# Mutations in a nanobody directed at a bacterial DM13 domain-containing protein

The starting design is a 122-residue nanobody (VHH) that sits mainly against loops of its target, a bacterial DM13 domain-containing protein, using CDR2, CDR3 and the neighbouring framework. All structures and binding outcomes described here are computed rather than measured.

Target sequence: MNCKTILASLTALVIAATSSIAQDSHKSGPFQGPKANKGSVTHTTQDGKSTLTLSDDFVPPQTPDPHWQVVDSNGKTYLLDRLMTKSQKVKKSIVVPEYVPDIAKVQIWCAFAETNLGEAAFDHPVK

Starting design: EVQLVESGGGVVQPGGSLRLSCAASGFTFSDPSMYWYRQAAGIERELIASILVDGYTLYVDSVKGRFTISRDNSENTMYLQMNSLRAEDTGLYYCAALDAEDVRFNGEDLYWGQGTLVTVSS

Predicted structure:
């Protein structure tokens, strides 16, 4: 009587489930304008938090008091943080306030002269 | 050392014109960004005009179309042509400059002249 039921050891590779945080990311077209005309901006949504990040090739304008500004899909503008830190570095990333419903364009705004120094548009409004 | 010397201030009637000059010397970088500020009595000094390293000009709305900033780089001299002067243009006018290659300013790192007085009165 030589029948042994051999339980086949199936070594199942336990795939560790990596929880991924939901992240949505969209890149704008290039900045166009008289003083802010290089680079682009990426919009990222992570857990309902909206962030704008400038590309590494962005060149800040040498104008007084430049700010981040955004334009929503209805054309309403929202003046946001200053572009430059106290240490004279570009504030490369900002959190978009929750009262901004969506973003069609990102502008670099000269608050001194109240003028648009350059803007980058998304193909479709982002949120 | 960096020096800025303003001249050309004076007394003028409303509707008149003045041309301010700012002679600049001692800068490390060629063609620094330069600025005109004004200070009325009891008010903080306000930036009114800018000329950048590439010659691009910026103005506050209250002076657009009346004032023109320009620069002669061969003479290291900046100018402010002030036309159609109004009583509210009265004040001490300062030349300022940023001696930096790649620094966006918030007003903290400027060199200043001593100012030239402009009085617009009838």
């Amino acid at each position: 009587m030589n029948c042994k039921t051999i339980l086949a050891s199936l070594t199942a590779l336990v795939i560790a489930a990596t929880s991924s945080i939901a992240q949505d990311s969209h890149k704008s077209g290039p900045f166009q304008g008289p003083k802010a005309n290089k680079g682009s901006v990426t919009h990222t949504t992570q857990d309902g938090k909206s962030t704008l990040t400038l590309s590494d090739d962005f060149v800040p304008p040498q104008t007084p008091d430049p700010h981040w500004q955004v334009v929503d899909s209805n054309g309403k503008t929202y003046l946001l943080d200053r572009l430059m830190t106290k240490s004279q570095k570009v504030k490369k990333s900002i959190v978009v306030p929750e009262y901004v419903p969506d973003i069609a364009k990102v502008q670099i705004w000269c608050a001194f002269a109240e003028t648009n120094l350059g803007e980058a548009a998304f193909d479709h409004p982002v949120k | 050392e960096v020096q800025l010397v303003e001249s050309g201030g004076g007394v003028v009637q409303p509707g008149g014109s003045l041309r301010l000059s700012c002679a600049a010397s001692g800068f490390t970088f060629s063609d620094p960004s330069m600025y005109w500020y004004r200070q009325a009595a009891g008010i903080e000094r306000e930036l009114i005009a800018s000329i950048l390293v590439d010659g691009y000009t910026l103005y506050v709305d209250s002076v657009k179309g009346r004032f023109t900033i320009s620069r002669d780089n061969s003479e290291n001299t900046m100018y402010l042509q002030m036309n159609s002067l109004r009583a509210e243009d009265t004040g001490l006018y300062y030349c300022a400059a940023l001696d930096a290659e790649d620094v966006r300013f918030n007003g903290e790192d400027l060199y200043w002249g001593q100012g030239t007085l402009v009085t617009v009165s009838s």

Residues are numbered sequentially along each chain, without an antibody numbering scheme.

Much of the starting interface is nonpolar. Binder L47 lies against target P64 and F112, binder V60 against target F112, and binder F105 against target P64. In CDR2, L52 meets target T63, L58 covers target T63, F112 and A113, Y56 rests on target P34 and K35, and D54 forms a salt bridge with that lysine. In CDR3, R104 reaches target P60, P61, Q62 and M84. Binder D61 sits near the similarly charged target E114.

Each round mutates the working design, meaning the best binder so far, and is judged against it.

## Round 1: A100T

Binder A100, in CDR3, has no consistent contact with the target. A100T is expected to leave affinity about where it is. The variant cannot be placed reliably on the target, so the surroundings of the threonine are unknown. The working design keeps alanine.

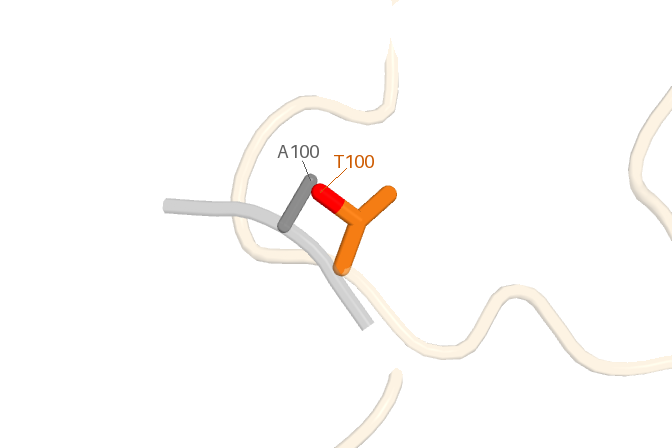
Close-up of A100T, with the old side chain gray and the new one orange; target residues, blue in close-ups, are too distant to be drawn here. The close-ups each come from a single predicted structure, whose polar contacts are dashed; the text counts only contacts that most of the models share.

## Round 2: L52H

Binder L52, in CDR2, rests against target T63. Per the model, L52H probably lowers affinity for the target. No dependable binding arrangement emerges for the variant. A polar, flat imidazole may be a poor substitute for leucine beside the methyl group of a threonine, and L52 stays.

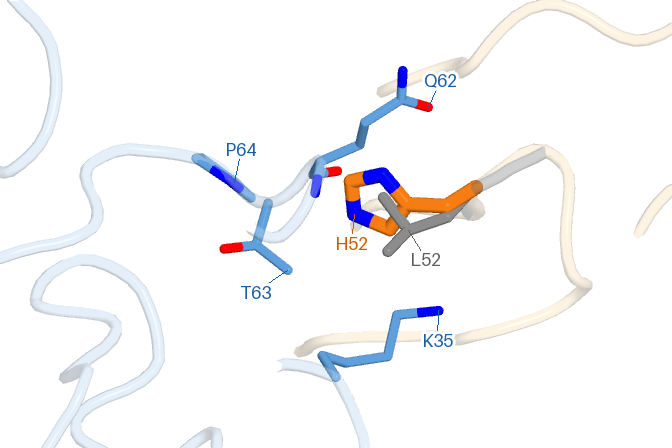
L52H, laid onto the working design's pose, with target K35, Q62, T63 and P64.

## Round 3: L58T

Binder L58, in CDR2, spans target T63, F112 and A113. Predicted affinity after L58T stands below that of the working design. The variant's contacts are uncertain, but threonine is shorter and more polar than leucine and plausibly leaves this largely nonpolar patch less well covered. L58 is retained.

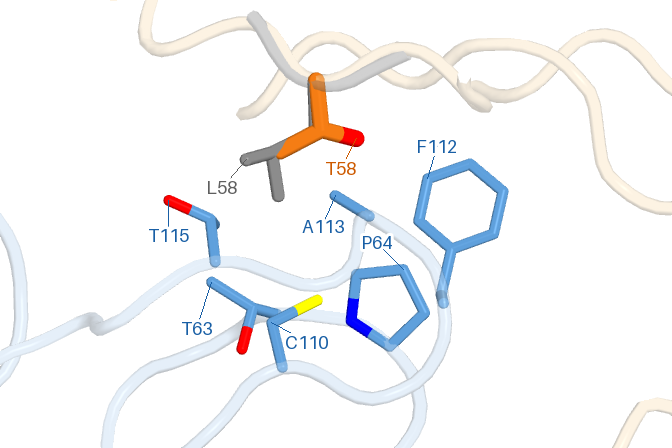
L58T, laid onto the working design's pose, with nearby target residues including T63, F112 and A113.

## Round 4: L52R

Arginine replaces binder L52, the CDR2 neighbour of target T63. L52R appears detrimental to predicted binding. The model does not settle on a pose, so the reason is an inference: a long, charged side chain may fit poorly in a leucine's space, and target K35 could repel it. The mutation is dropped.

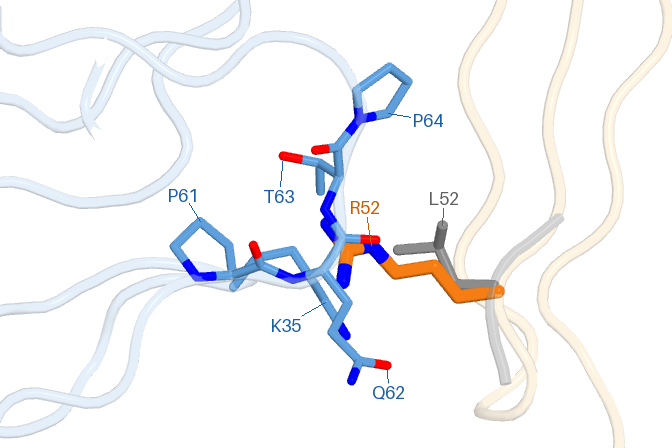
L52R, laid onto the working design's pose, with target K35, P61, Q62, T63 and P64.

## Round 5: S33G/E101A/R104K

Binder S33 in CDR1 and E101 in CDR3 only graze target Q62. Binder R104, also in CDR3, lies along target P60, P61, Q62 and M84 and hydrogen-bonds to the backbone of the prolines. If S33G/E101A/R104K is introduced, the predicted verdict for binding is impairment.

The variant has no trustworthy placement. Lysine lacks the broad hydrogen-bonding head of arginine, glycine loosens a backbone, and alanine removes a negative charge. Any of these could contribute, and none is carried forward.

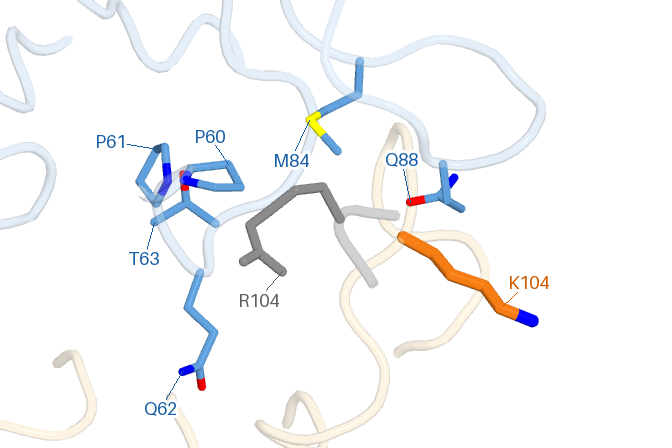
R104K, with target P60, P61, Q62, T63, M84 and Q88.

## Round 6: S33W/Y59W/D102N

Binder S33 in CDR1 and D102 in CDR3 brush target Q62, while Y59 in CDR2 just reaches target A113. S33W/Y59W/D102N is expected to lower affinity for the target. How this variant docks is unresolved. The bulky tryptophans may crowd the loops, or the lost charge may matter, but the effects cannot be separated. The working design is unchanged.

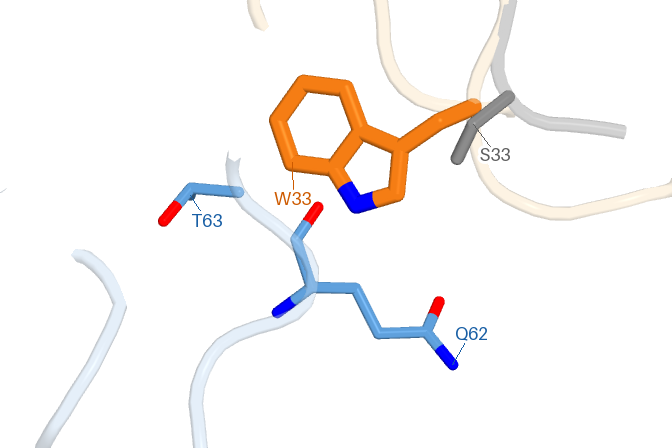
S33W, laid onto the working design's pose, with target Q62 and T63.

## Round 7: E101K

Binder E101, in CDR3, makes only glancing contact with target Q62. Per the model, E101K probably weakens binding. The new contacts cannot be assigned, and the marginal old one does not explain the result. Reversing the charge might disturb the loop or its electrostatic match with the target. E101 stays.

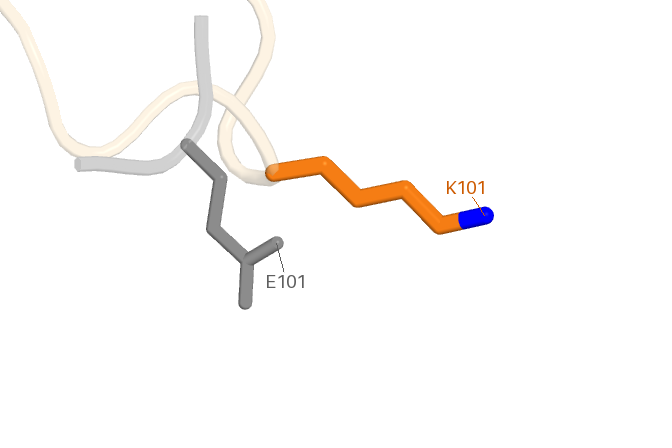
E101K, with no target residue near enough to be drawn.

## Round 8: G107E

Binder G107, in CDR3, makes no lasting contact with the target. Predicted affinity after G107E stands far above that of the working design.

The glutamate makes no lasting contact either. Meanwhile, binder R104 loses its hydrogen bond to the backbone of target P60 and its packing against target P61 and Q62. The contacts therefore do not explain this large gain. Replacing a flexible glycine may restrict CDR3 to a useful shape, or the added negative charge may help at a distance. G107E joins the working design.

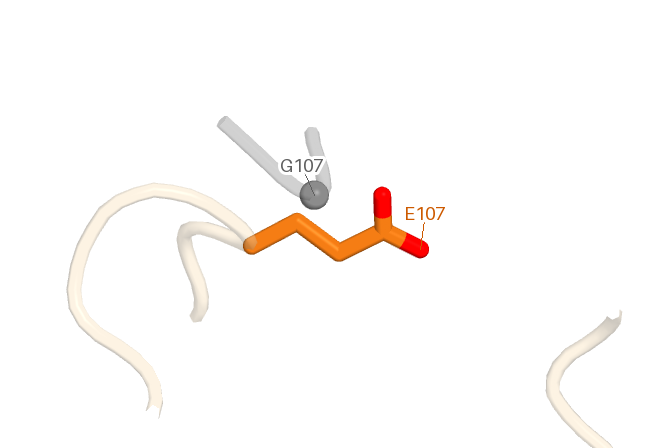
G107E, with no target residue within drawing range.

## Round 9: A100T

In the design carrying E107, binder A100 still has no regular partner on the target. A100T appears inconsequential for predicted binding. The threonine finds no partner either. Elsewhere in CDR3, V103 comes to rest on target Q62, without evident benefit, and the mutation is not adopted.

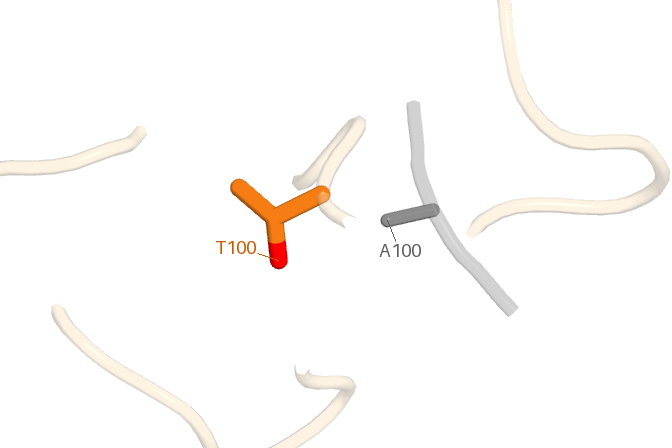
A100T, with no target residue close enough to appear.

## Round 10: L52H

Binder L52 now makes only light contact with target K35, Q62 and T63. If L52H is introduced, binding is predicted to suffer. The histidine settles against target T63, so lost contact is an unlikely cause. Partly shielding a polar ring from water may cost more than this packing returns. Leucine is kept.

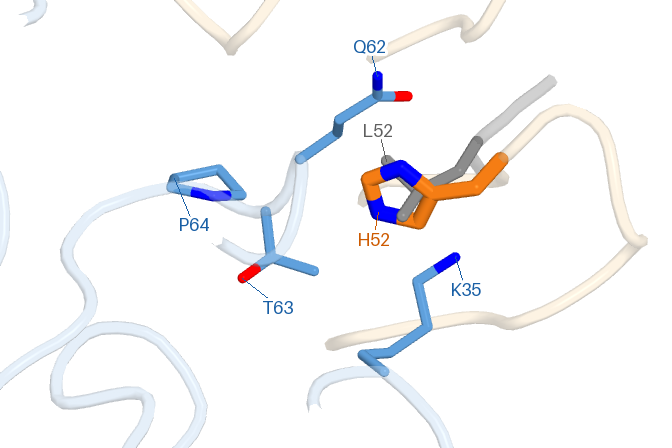
L52H, with target K35, Q62, T63 and P64.

## Round 11: S50V

Binder S50, in CDR2, scarcely reaches target P64 and F112. S50V is expected to raise affinity for the target. The valine packs against both residues, which is consistent with its methyl groups filling space that serine leaves open. Proline and phenylalanine rings offer little to a hydroxyl group, so a small hydrophobic side chain is probably the better match. S50V is carried forward with G107E.

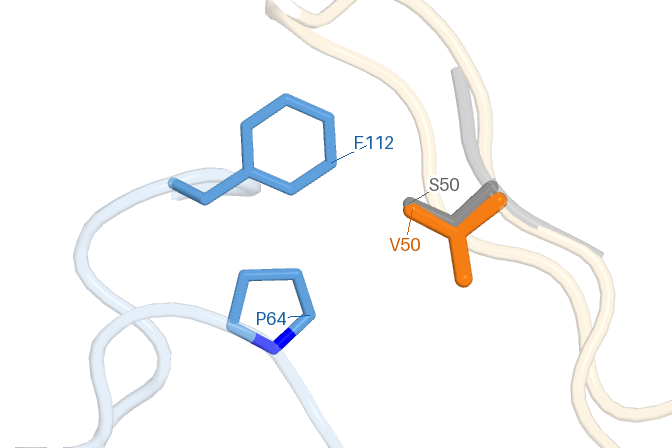
S50V, with target P64 and F112.

## Round 12: S33T/Y59V/D102N

Binder S33 in CDR1 skims target Q62, Y59 in CDR2 skims target F112 and A113, and D102 in CDR3 has no persistent target contact. Per the model, S33T/Y59V/D102N probably lowers affinity.

Neither T33 nor N102 of the binder holds a target contact, and V59 stays as peripheral as the tyrosine. Elsewhere, binder N106 loses its packing with target Q88, and binder D61 presses against target E114, bringing like charges together. Either shift could be unfavourable, but neither can be traced to a single mutation. The set is discarded.

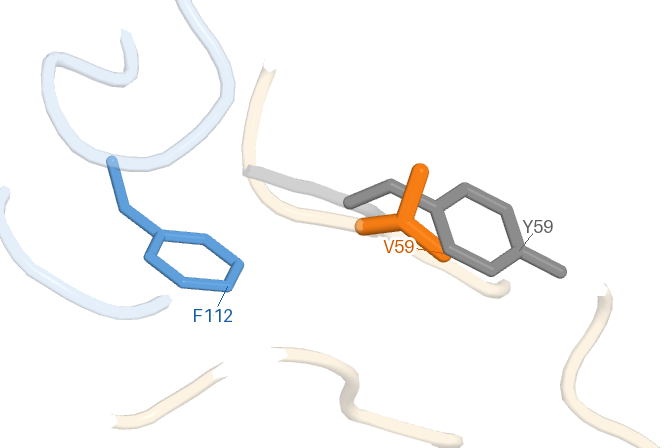
Y59V, with target F112.

## Round 13: N106S

Binder N106, in CDR3, lies against target Q88. Modelled affinity after N106S stands about level with that of the working design. Serine keeps the contact, suggesting that either small polar side chain serves beside this glutamine. N106 remains.

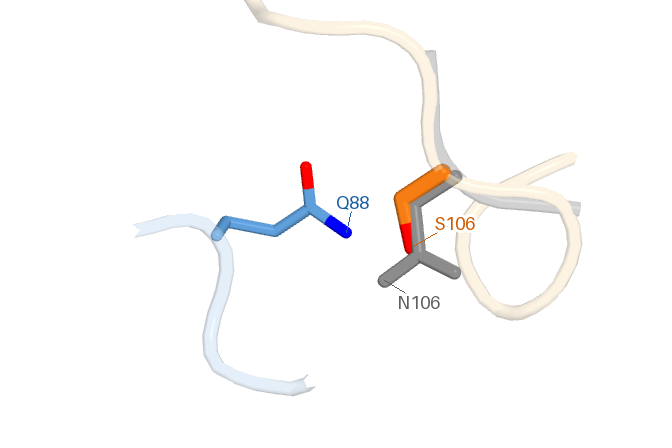
N106S, with target Q88.

## Round 14: A100T

With V50 and E107 in the binder, its CDR3 residue A100 remains without a stable target contact. A100T again appears to make little difference to computed binding. The threonine is likewise unengaged, which probably explains why its extra bulk and hydroxyl group go unrewarded. The working design is unchanged.

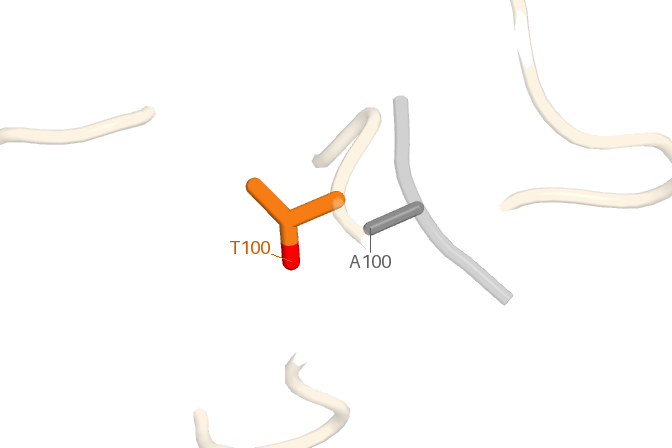
A100T, with the target too far away to be drawn.

## Round 15: L52H

In the current working design, binder L52 packs against target K35 and Q62. If L52H is introduced, the predicted verdict is severe impairment.

The histidine nevertheless lies against target K35, Q62 and T63, and hydrogen-bonds to target K35 and the Q62 backbone. These added contacts do not account for the loss. One reading, consistent with the earlier histidine and arginine variants, is that this position prefers a nonpolar side chain, and the new hydrogen bonds fail to repay those given up with water. L52 is retained.

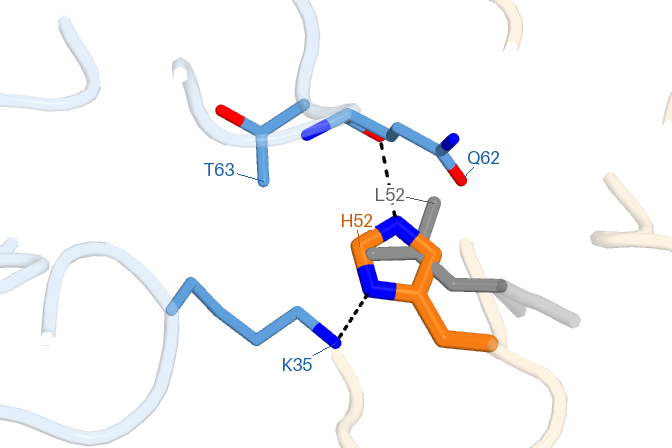
L52H, with target K35, Q62 and T63.

## Round 16: A100T/V103Y/R104Y

All of these mutations fall in the binder's CDR3, where A100 has no consistent target contact, V103 grazes target Q62, and R104 now rests only on target M84. A100T/V103Y/R104Y is expected to raise affinity for the target.

Binder Y103 packs against target Q62, binder Y104 spreads across target P60, P61, Q62 and M84, and binder T100 stays unengaged. Aromatic rings offer broad surfaces that suit proline, methionine and the flat amide of glutamine. Since A100T alone is neutral in earlier predictions, the tyrosines are the likelier source of the gain, although neither is tested separately. The whole set enters the working design.

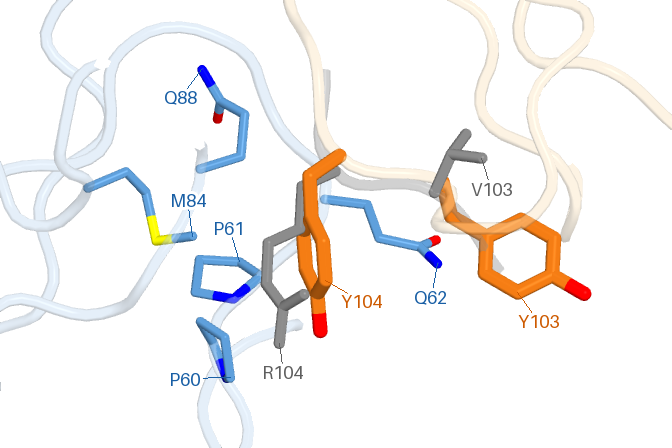
R104Y and V103Y, with target P60, P61, Q62, M84 and Q88.

## Round 17: N106S

Binder N106, a little beyond the new tyrosines in CDR3, still meets target Q88. Per the model, N106S probably does not alter affinity appreciably. Serine preserves that contact, while binder Y104 loses its packing against target P61, apparently at little cost. The working design keeps asparagine.

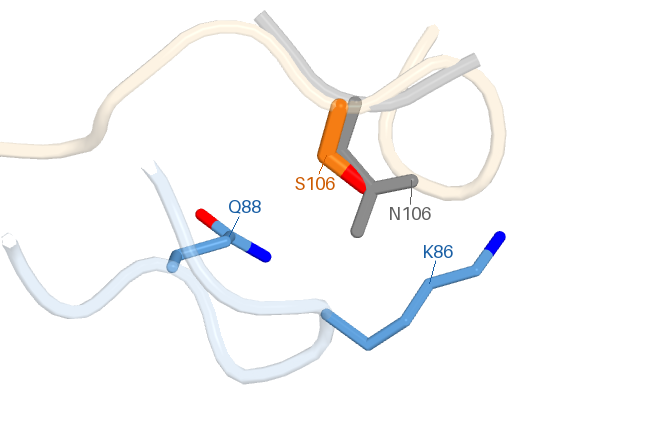
N106S, with target K86 and Q88.

## Round 18: Y56F

Binder Y56, in CDR2, rests on target P34 and K35. Predicted affinity after Y56F stands roughly level with that of the working design. Phenylalanine makes the same contacts, which suggests that the ring does the work and the hydroxyl is dispensable. Y56 stays.

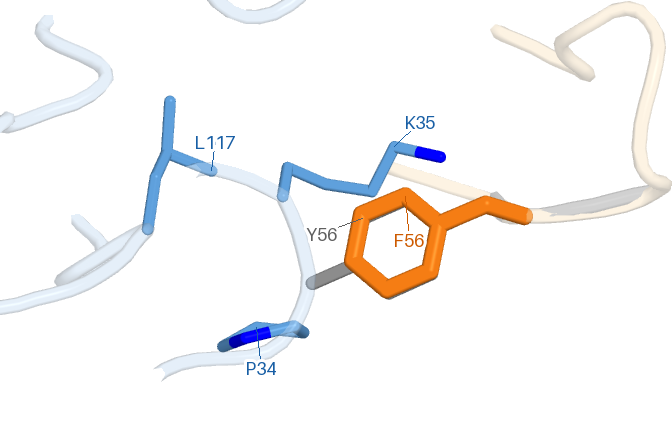
Y56F, with target P34, K35 and L117.

## Final design: S50V/A100T/V103Y/R104Y/G107E

The best design overall is the one from round 16. It is predicted to bind far better than the starting design, and its interface is modelled with confidence.

Final design: EVQLVESGGGVVQPGGSLRLSCAASGFTFSDPSMYWYRQAAGIERELIAVILVDGYTLYVDSVKGRFTISRDNSENTMYLQMNSLRAEDTGLYYCAALDTEDYYFNEEDLYWGQGTLVTVSS

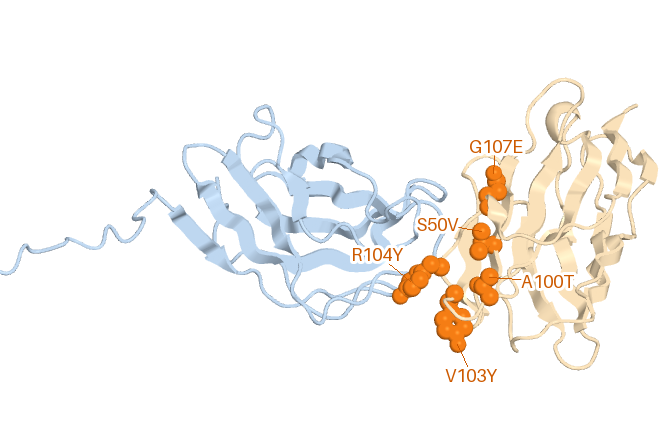
The whole final complex, with the target pale blue, the binder pale orange and the side chains that differ from the start as orange spheres.

## What the target wants from a binder

The predictions favour nonpolar cover over target T63, P64, F112 and A113, supplied by binder L47, V50, L58, V60 and F105. Valine is preferred to serine at binder position 50, and leucine to threonine at 58. At the edge of this patch, binder K64 hydrogen-bonds to the backbone of target A113.

Around target K35, the favoured binder has leucine at 52, a salt-bridging aspartate at 54 (never varied here), and either tyrosine or phenylalanine at 56. In CDR3, tyrosines at 103 and 104, introduced together, cover target P60, P61, Q62 and M84. Target Q88 hydrogen-bonds to the backbone of binder F105 and accepts asparagine or serine at binder position 106. Glutamate is strongly favoured over glycine at binder position 107 despite having no steady partner, whereas position 100 tolerates alanine or threonine.

The predictions argue against histidine or arginine at binder position 52, threonine at 58 and lysine at 101. They also disfavour the tested combinations that alter binder S33 together with Y59 and D102, or with E101 and R104, although no single member can be blamed. Across the series, matching nonpolar surfaces is a better guide to predicted binding than adding hydrogen bonds.